The starting design is an 84-residue, three-helix minibinder that lies along the helices of its target, a bacterial ESAT-6-like protein. Every structure and every effect on binding described here is computed, not measured.

Target: MASNTVQVNYDEMTTIIKSMKSEQSEILQLTRQTKSKVDALHNNQWIGDAANKFDNEMAQRILPGMNRVASALGSAADCAQKIVNTIRDADEGTKSFFSNLG

Starting design: DDDDLEEFRRAARDLRRARRRFRRRQEDDDDGDDLEDAAEAYARAFVRYLEAAYEVARRRFGSPSFAIEPLIELAEFLDRRRSD

This is the structural model for those sequences.
């Protein structure tokens, strides 16, 4: 009863953890690409009030917000991984005990 | 029983769609308003994605103390947006 349910829960949470790590990599890459685009626009001499407003929004709000989301995603994946490891260690201990008995 | 996992899969698809829209705005060199709106939509889809992932973890493993830290970080992220 519990062993099949535990294995299904392992597999599903491992898939979620992999998804979280993949999305973390994507948002970090997108953050770096967005900063590079902002810097390239400045290097092409886009100047004036509209350019300054755009730079301020990107530097003060958008890019810091994306980094905070990436940090939250990393923390969530780490927490989920700890849950999986705790249950895996208990399951391995149960299997070792069972093997010694039988 | 799989309703939580189906919700997570839906939130993940919505997140990927929001990321693609944000990437298009970044590549098109739009002015800041369109790019900012796309970034906020991506962040809101990420909130839903995290909530769905935590619900799966809560239902499958039943460990509220292990699931709370990322929700606290998510709540702080939402509070900063509310303060704006």
């Amino acid at each position: 009863m519990a062993s099949n349910t535990v294995q299904v829960n392992y597999d599903e949470m491992t898939t979620i953890i992999k998804s979280m790590k993949s999305e973390q990599s994507e948002i970090l890459q997108l953050t770096r690409q967005t900063k590079s685009k902002v810097d390239a626009l400045h290097n092409n001499q886009w100047i004036g009030d509209a350019a300054n407003k755009f730079d301020n929004e990107m530097a003060q709000r958008i890019l810091p917000g994306m980094n905070r989301v990436a940090s939250a995603l990393g923390s969530a994946a780490d927490c989920a991984q700890k849950i999986v490891n705790t249950i895996r260690d208990a399951d391995e201990g149960t299997k070792s005990f069972f093997s010694n008995l039988g | 029983d799989d309703d939580d996992l189906e919700e997570f899969r839906r939130a993940a698809r919505d997140l990927r769609r929001a990321r693609r829209r944000f990437r298009r705005r970044q590549e098109d060199d739009d002015d800041g308003d369109d790019l900012e709106d796309a970034a906020e939509a991506y962040a809101r889809a990420f909130v839903r994605y995290l909530e769905a992932a935590y619900e799966v973890a809560r239902r499958r493993f039943g460990s509220p103390s292990f699931a709370i830290e990322p929700l606290i970080e998510l709540a702080e992220f939402l509070d900063r947006r509310r303060s704006d």

The binder's first helix pairs Arg19 and Arg23 with target Glu23 and Glu26. Its second runs from Leu35, on target Phe54, past Tyr42, Phe46 and Tyr49 to Phe61, on target Met13 and Ile83. Its third lies near target Gly65. Each step edits the incumbent, the best design so far.

## Step 1

Does p.Glu36Ala/p.Tyr49Trp/p.Arg60Met/p.Pro70Arg hurt or help binding?

Prediction: It hurts greatly.

The variant has no reliable placement on the target. It gives up the Tyr49 hydroxyl, which hydrogen-bonds to target Ser19 and Met20, and salt bridges to target Arg61 and Glu12, but no single edit can be blamed.

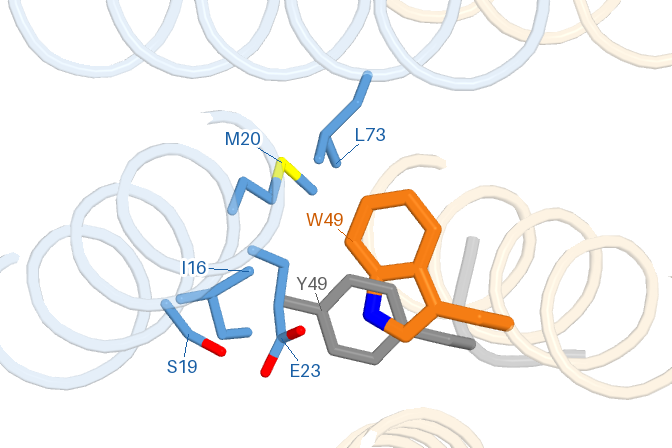
Binder p.Tyr49Trp overlaid on the earlier pose, with the old side chain gray, the new one orange and target residues, including Ser19, Met20 and Leu73, blue. Each close-up shows one of several predicted models, with close polar atoms joined by dashes; only those that persist from model to model count as bonds in the text.

## Step 2

If p.Gly32Val/p.Leu35Trp/p.Tyr49Phe/p.Pro70Val were the only difference from the incumbent, would binding stay the same?

Prediction: No, it would decrease.

Binder Val32 reaches target Trp46, and Trp35 adds contacts with target Thr34, Lys37 and Val38. Phe49 keeps tyrosine's packing but loses its hydrogen bonds, and Val70 is out of contact. The added bulk does not appear to compensate.

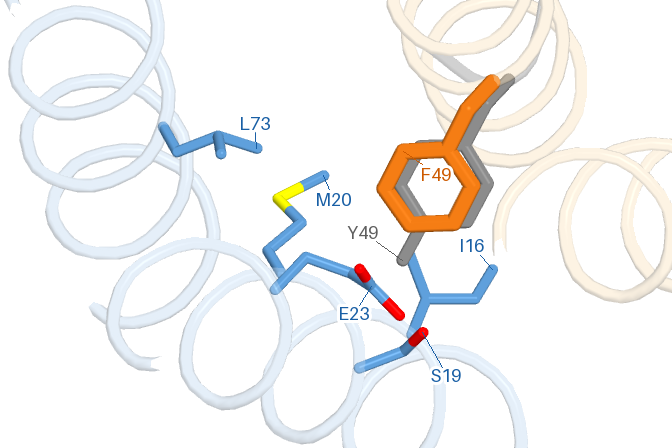
Binder p.Tyr49Phe beside target Ser19, Met20, Glu23 and Leu73.

## Step 3

Does the p.Leu5Glu/p.Gln26Arg/p.Phe46His/p.Pro70Leu variant gain or lose affinity?

Prediction: It loses a great deal.

No convincing complex emerges. Binder Glu5 would put an acid beside target Glu12, and His46 a polar ring against hydrophobic target Val69 and Leu73. Either could contribute.

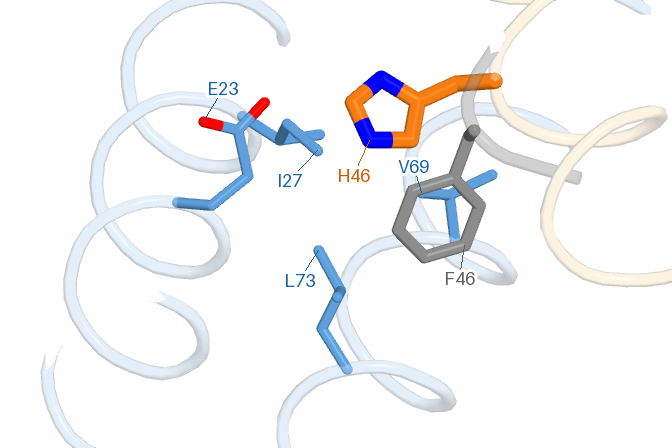
Binder p.Phe46His with target Ile27, Val69 and Leu73.

## Step 4

Is binding hurt or helped by p.Gln26Ile/p.Glu73Asp?

Prediction: It is helped.

Binder Gln26 hydrogen-bonded to the backbone of target Gln33. Ile26 instead packs against target Leu30 and Gln33, and its backbone bonds to target Lys37. A hydrophobic side chain plausibly suits that leucine, though binder Asp73 also changes, now grazing target Arg68. Both edits are carried forward.

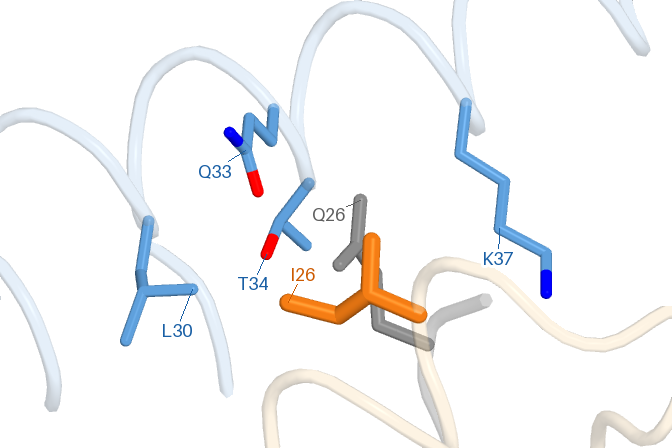
Binder p.Gln26Ile among target Leu30, Gln33, Thr34 and Lys37.

## Step 5

With only p.Arg60Asn/p.Pro64Ala added to the incumbent, would binding stay the same?

Prediction: Yes, roughly.

Binder Asn60 replaces arginine's packing on target Asn9 with hydrogen bonds to that residue's backbone and to target Glu12. Ala64 loses proline's contact with target Ile83. Gains and losses may cancel, and neither edit is kept.

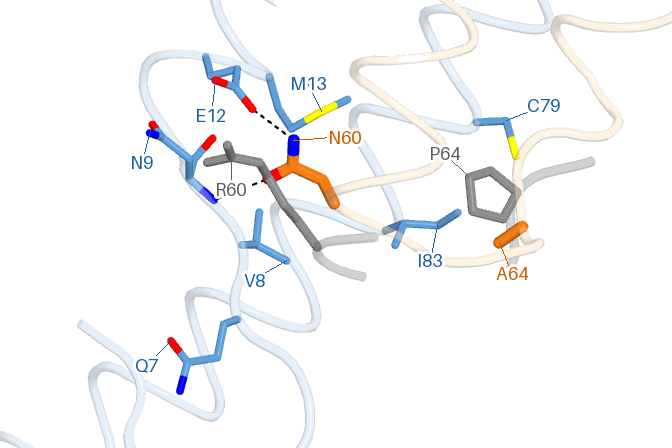
Binder p.Arg60Asn/p.Pro64Ala near target Asn9, Glu12, Met13 and Ile83.

## Step 6

Does p.Tyr42Phe/p.Tyr49Glu/p.Asp73Trp raise or lower affinity?

Prediction: It lowers it sharply.

The binding pose becomes uncertain. Binder Glu49 would replace a ring resting on target Met20 and Glu23 with a negative charge. Repulsion from that glutamate is plausible, but the other two edits may matter too.

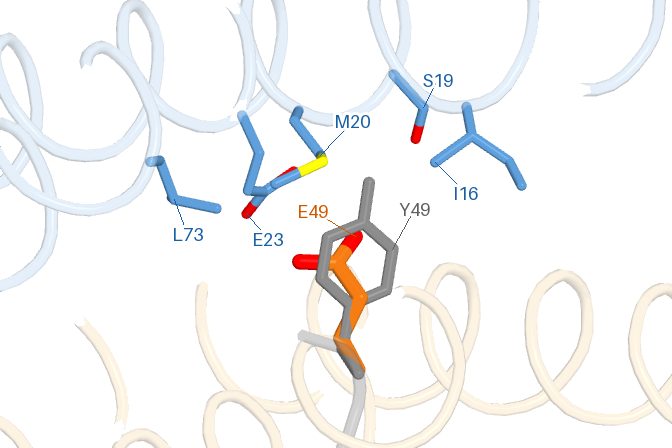
Binder p.Tyr49Glu near target Ser19, Met20 and Glu23.

## Step 7

Does p.Arg9His/p.Phe46Tyr/p.Leu50Gln/p.Pro64Gly hurt or help?

Prediction: It hurts badly.

Binder His9 loses the salt bridge to target Glu12, though Arg60 forms one. Tyr46 loses target Glu23 and Ile27, Gln50 only brushes target Met20 and Leu73, and Gly64 leaves target Ile83. Thinner hydrophobic packing is a likely cause.

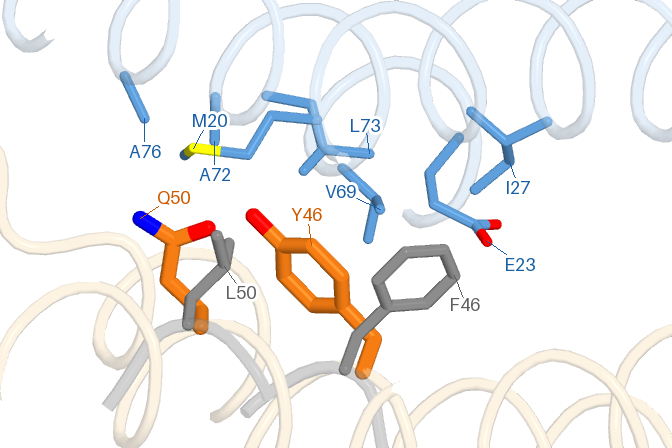
Binder p.Phe46Tyr/p.Leu50Gln facing target Met20, Ile27, Val69 and Leu73.

## Step 8

If p.Asp1Met/p.Glu36Ala/p.Leu78Phe alone set a variant apart from the incumbent, would binding be unchanged?

Prediction: No, it would increase.

Binder Glu36 formed a salt bridge with target Arg61 but sat close to target Glu57. Ala36 drops both the attraction and the repulsion, while Phe78 adds packing on target Gly65, where the lack of a side chain leaves room for a ring. Either may help, and binder Met1 makes no lasting contact. All three edits are kept.

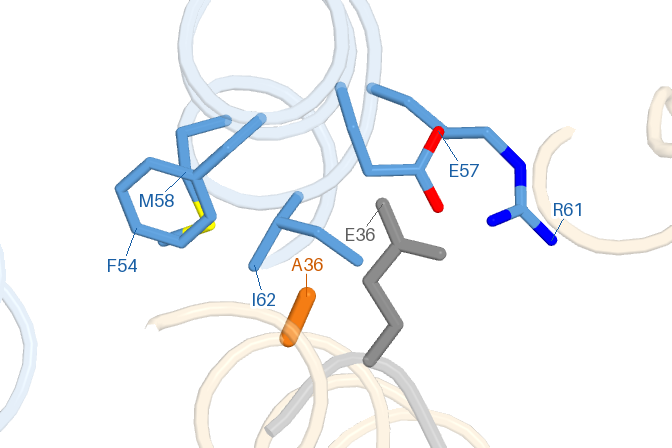
Binder p.Glu36Ala with target Phe54, Glu57, Arg61 and Ile62.

## Step 9

Does the p.Phe8Tyr/p.Phe46Gly/p.Tyr49Met variant gain or lose affinity?

Prediction: Neither; affinity is about the same.

Binder Tyr8 still rests on target Ile16. Gly46 surrenders nearly all the ring's contacts, and Met49 keeps packing on target Met20 and Glu23 without hydrogen bonds. Binder Tyr42 and Leu50 pick up target Met66 and Ala72, but the contacts do not really explain this tolerance. The incumbent stays.

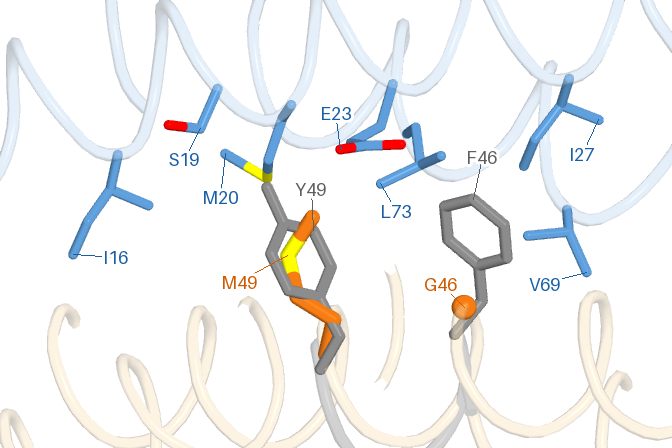
Binder p.Phe46Gly/p.Tyr49Met opposite target Met20, Glu23, Val69 and Leu73.

## Step 10

Does p.Leu15Val/p.Phe22Leu/p.Asp28Glu/p.Ser65Asp hurt or help binding?

Prediction: It helps.

Binder Leu22 keeps target Leu30 but releases Thr34 and Met66, and Val15 eases off target Glu23. Glu28 retains the backbone bond to target Lys37, and Asp65 only skims target Cys79. Elsewhere, binder Leu35 gains target Thr34, Ala36 meets target Phe54, and Tyr42 bonds to the backbone of target Ile27. Smaller side chains may let the helices settle better. All four edits are carried forward.

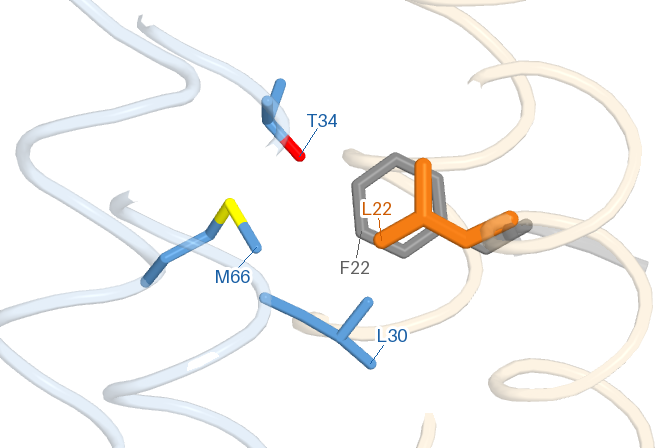
Binder p.Phe22Leu beside target Leu30, Thr34 and Met66.

## Step 11

Would binding stay the same with p.Arg19Ala/p.Leu35Pro/p.Ala36Met/p.Arg81Glu as the only change?

Prediction: No, it would fall steeply.

No dependable pose is found. Binder Ala19 cannot keep the salt bridge to target Glu23, Pro35 may distort the second helix, and Met36 may crowd target Phe54. Their shares cannot be separated.

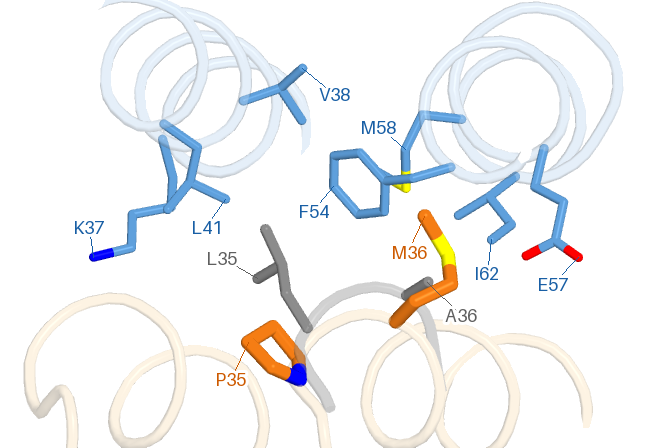
Binder p.Leu35Pro/p.Ala36Met overlaid on the earlier pose, near target Lys37, Phe54 and Met58.

## Step 12

Is affinity gained or lost with p.Tyr49Leu/p.Arg60Met/p.Ser63Pro?

Prediction: It is lost.

Binder Leu49 makes no hydrogen bonds and only grazes target Leu73. Met60 packs more widely but loses the hydrogen bond to target Asn9, and Pro63 leaves target Ile83. These losses probably add up.

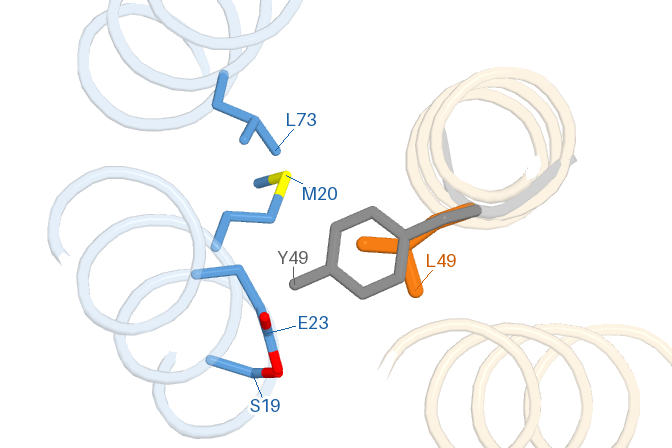
Binder p.Tyr49Leu with target Ser19, Met20 and Leu73.

## Step 13

Does p.Phe46Gly/p.Arg60Met hurt or help?

Prediction: It hurts.

Binder Gly46 vacates the patch formed by target Glu23, Ile27, Val69 and Leu73. Met60 trades target Asn9 for Glu12 and Met13, and the salt bridge from binder Arg9 disappears. Since Gly46 was tolerated in step 9, suspicion leans toward Met60, although the surrounding sequence differs.

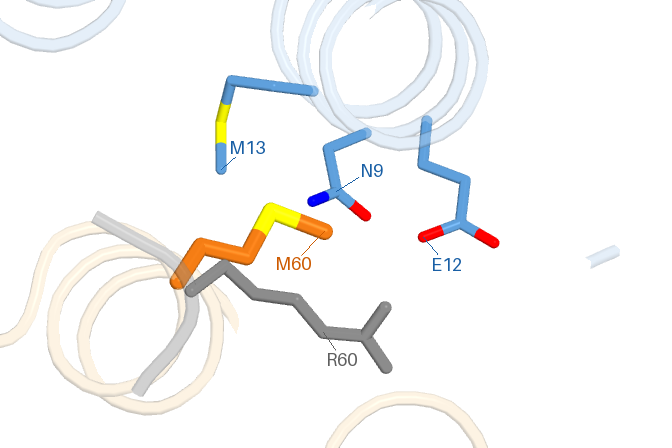
Binder p.Arg60Met beside target Asn9, Glu12 and Met13.

## Step 14

If the incumbent differed only by p.Val15Ile/p.Phe46Pro/p.Tyr49Thr/p.Phe78Arg, would binding hold steady?

Prediction: No, it would weaken.

Binder Ile15 restores packing on target Glu23, but Thr49 and Arg78 make no lasting contact. Pro46 keeps only target Val69 and Leu73, and may strain its helix. Removing three aromatic rings likely costs more than Ile15 returns.

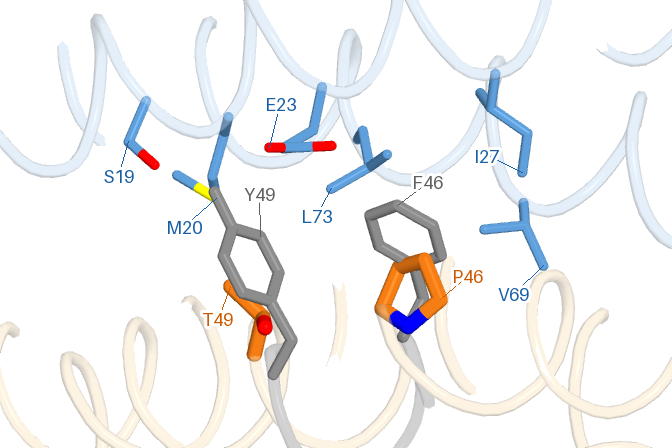
Binder p.Phe46Pro/p.Tyr49Thr facing target Met20, Ile27, Val69 and Leu73.

## Step 15

Does the p.Phe46Gly/p.Arg60Met/p.Ser83Asp variant gain or lose affinity?

Prediction: It loses affinity.

This repeats step 13 with binder Asp83 added, which, like the serine, has no stable partner. Gly46 again gives up packing and Met60 the hydrogen bond to target Asn9. The extra edit brings no evident rescue.

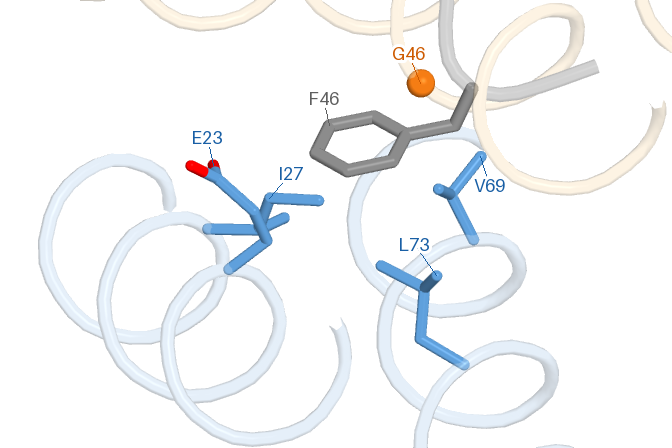
Binder p.Phe46Gly with target Glu23, Ile27, Val69 and Leu73.

## Step 16

Is binding hurt or helped by p.Leu35Pro/p.Ala43Phe/p.Phe66Leu/p.Pro70Glu?

Prediction: It is hurt.

Binder Phe43 adds target Ile62 and Gly65, Glu70 adds target Ser75, and Leu66 swaps target Met20 for Cys79 and Ala80. Pro35 loses target Thr34 and Lys37, and neighbouring Ala36 leaves target Phe54. Disturbing the start of the second helix may outweigh the gains.

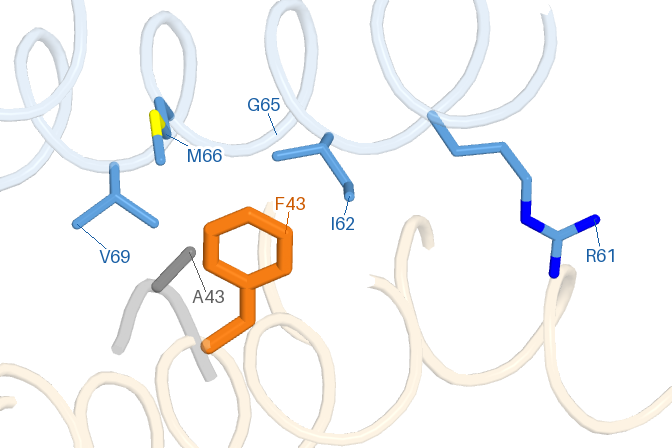
Binder p.Ala43Phe near target Ile62, Gly65 and Met66.

## Step 17

Would binding remain the same with only p.Glu28Asp/p.Tyr49Trp/p.Leu50Gly changed?

Prediction: No, it would decrease.

Binder Asp28 keeps the backbone bond to target Lys37. Trp49 packs on target Ser19, Met20 and Leu73 but loses tyrosine's hydrogen bonds, and Gly50 abandons target Leu73. Both losses could contribute.

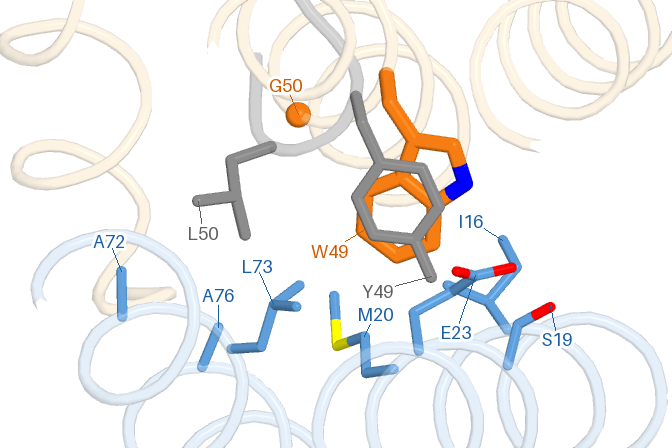
Binder p.Tyr49Trp/p.Leu50Gly beside target Ser19, Met20 and Leu73.

## What the target wants

The best design is that of step 10, which carries the edits of steps 4, 8 and 10. It is predicted to bind far better than the start, with a confidently modelled interface.

Final design: MDDDLEEFRRAARDVRRARRRLRRRIEEDDDGDDLADAAEAYARAFVRYLEAAYEVARRRFGSPDFAIEPLIDLAEFFDRRRSD

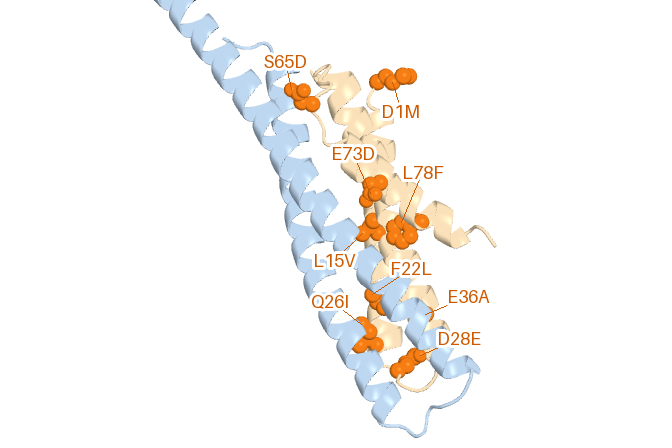
The final complex, with the target pale blue, the binder pale orange and side chains that differ from the start as orange spheres.

The predictions favor a hydrophobic centre: binder Tyr42, Phe46, Tyr49 and Leu50 over target Met20, Ile27, Leu30, Met66, Val69 and Leu73. Tyrosine at binder position 49 supplies both packing and hydrogen bonds. No variant replacing it or Phe46 improves, though one with Met49 and Gly46 holds level.

Around that centre, the favored binder has aliphatic Leu22 and Ile26, Leu35 followed by small Ala36, Phe61 on target Met13 and Ile83, and Phe77 and Phe78 over target Gly65. Binder Arg9, Arg19 and Arg23 meet target Glu12, Glu23 and Glu26, and Asp73 meets target Arg68. Binder position 60 appears to suit a hydrogen-bonding side chain such as arginine or asparagine.

The predictions argue against charged or more polar replacements in the centre, proline in the second helix, methionine at binder position 60 and replacing binder Pro70. Because the edits always come in groups, these preferences are inferences rather than isolated effects.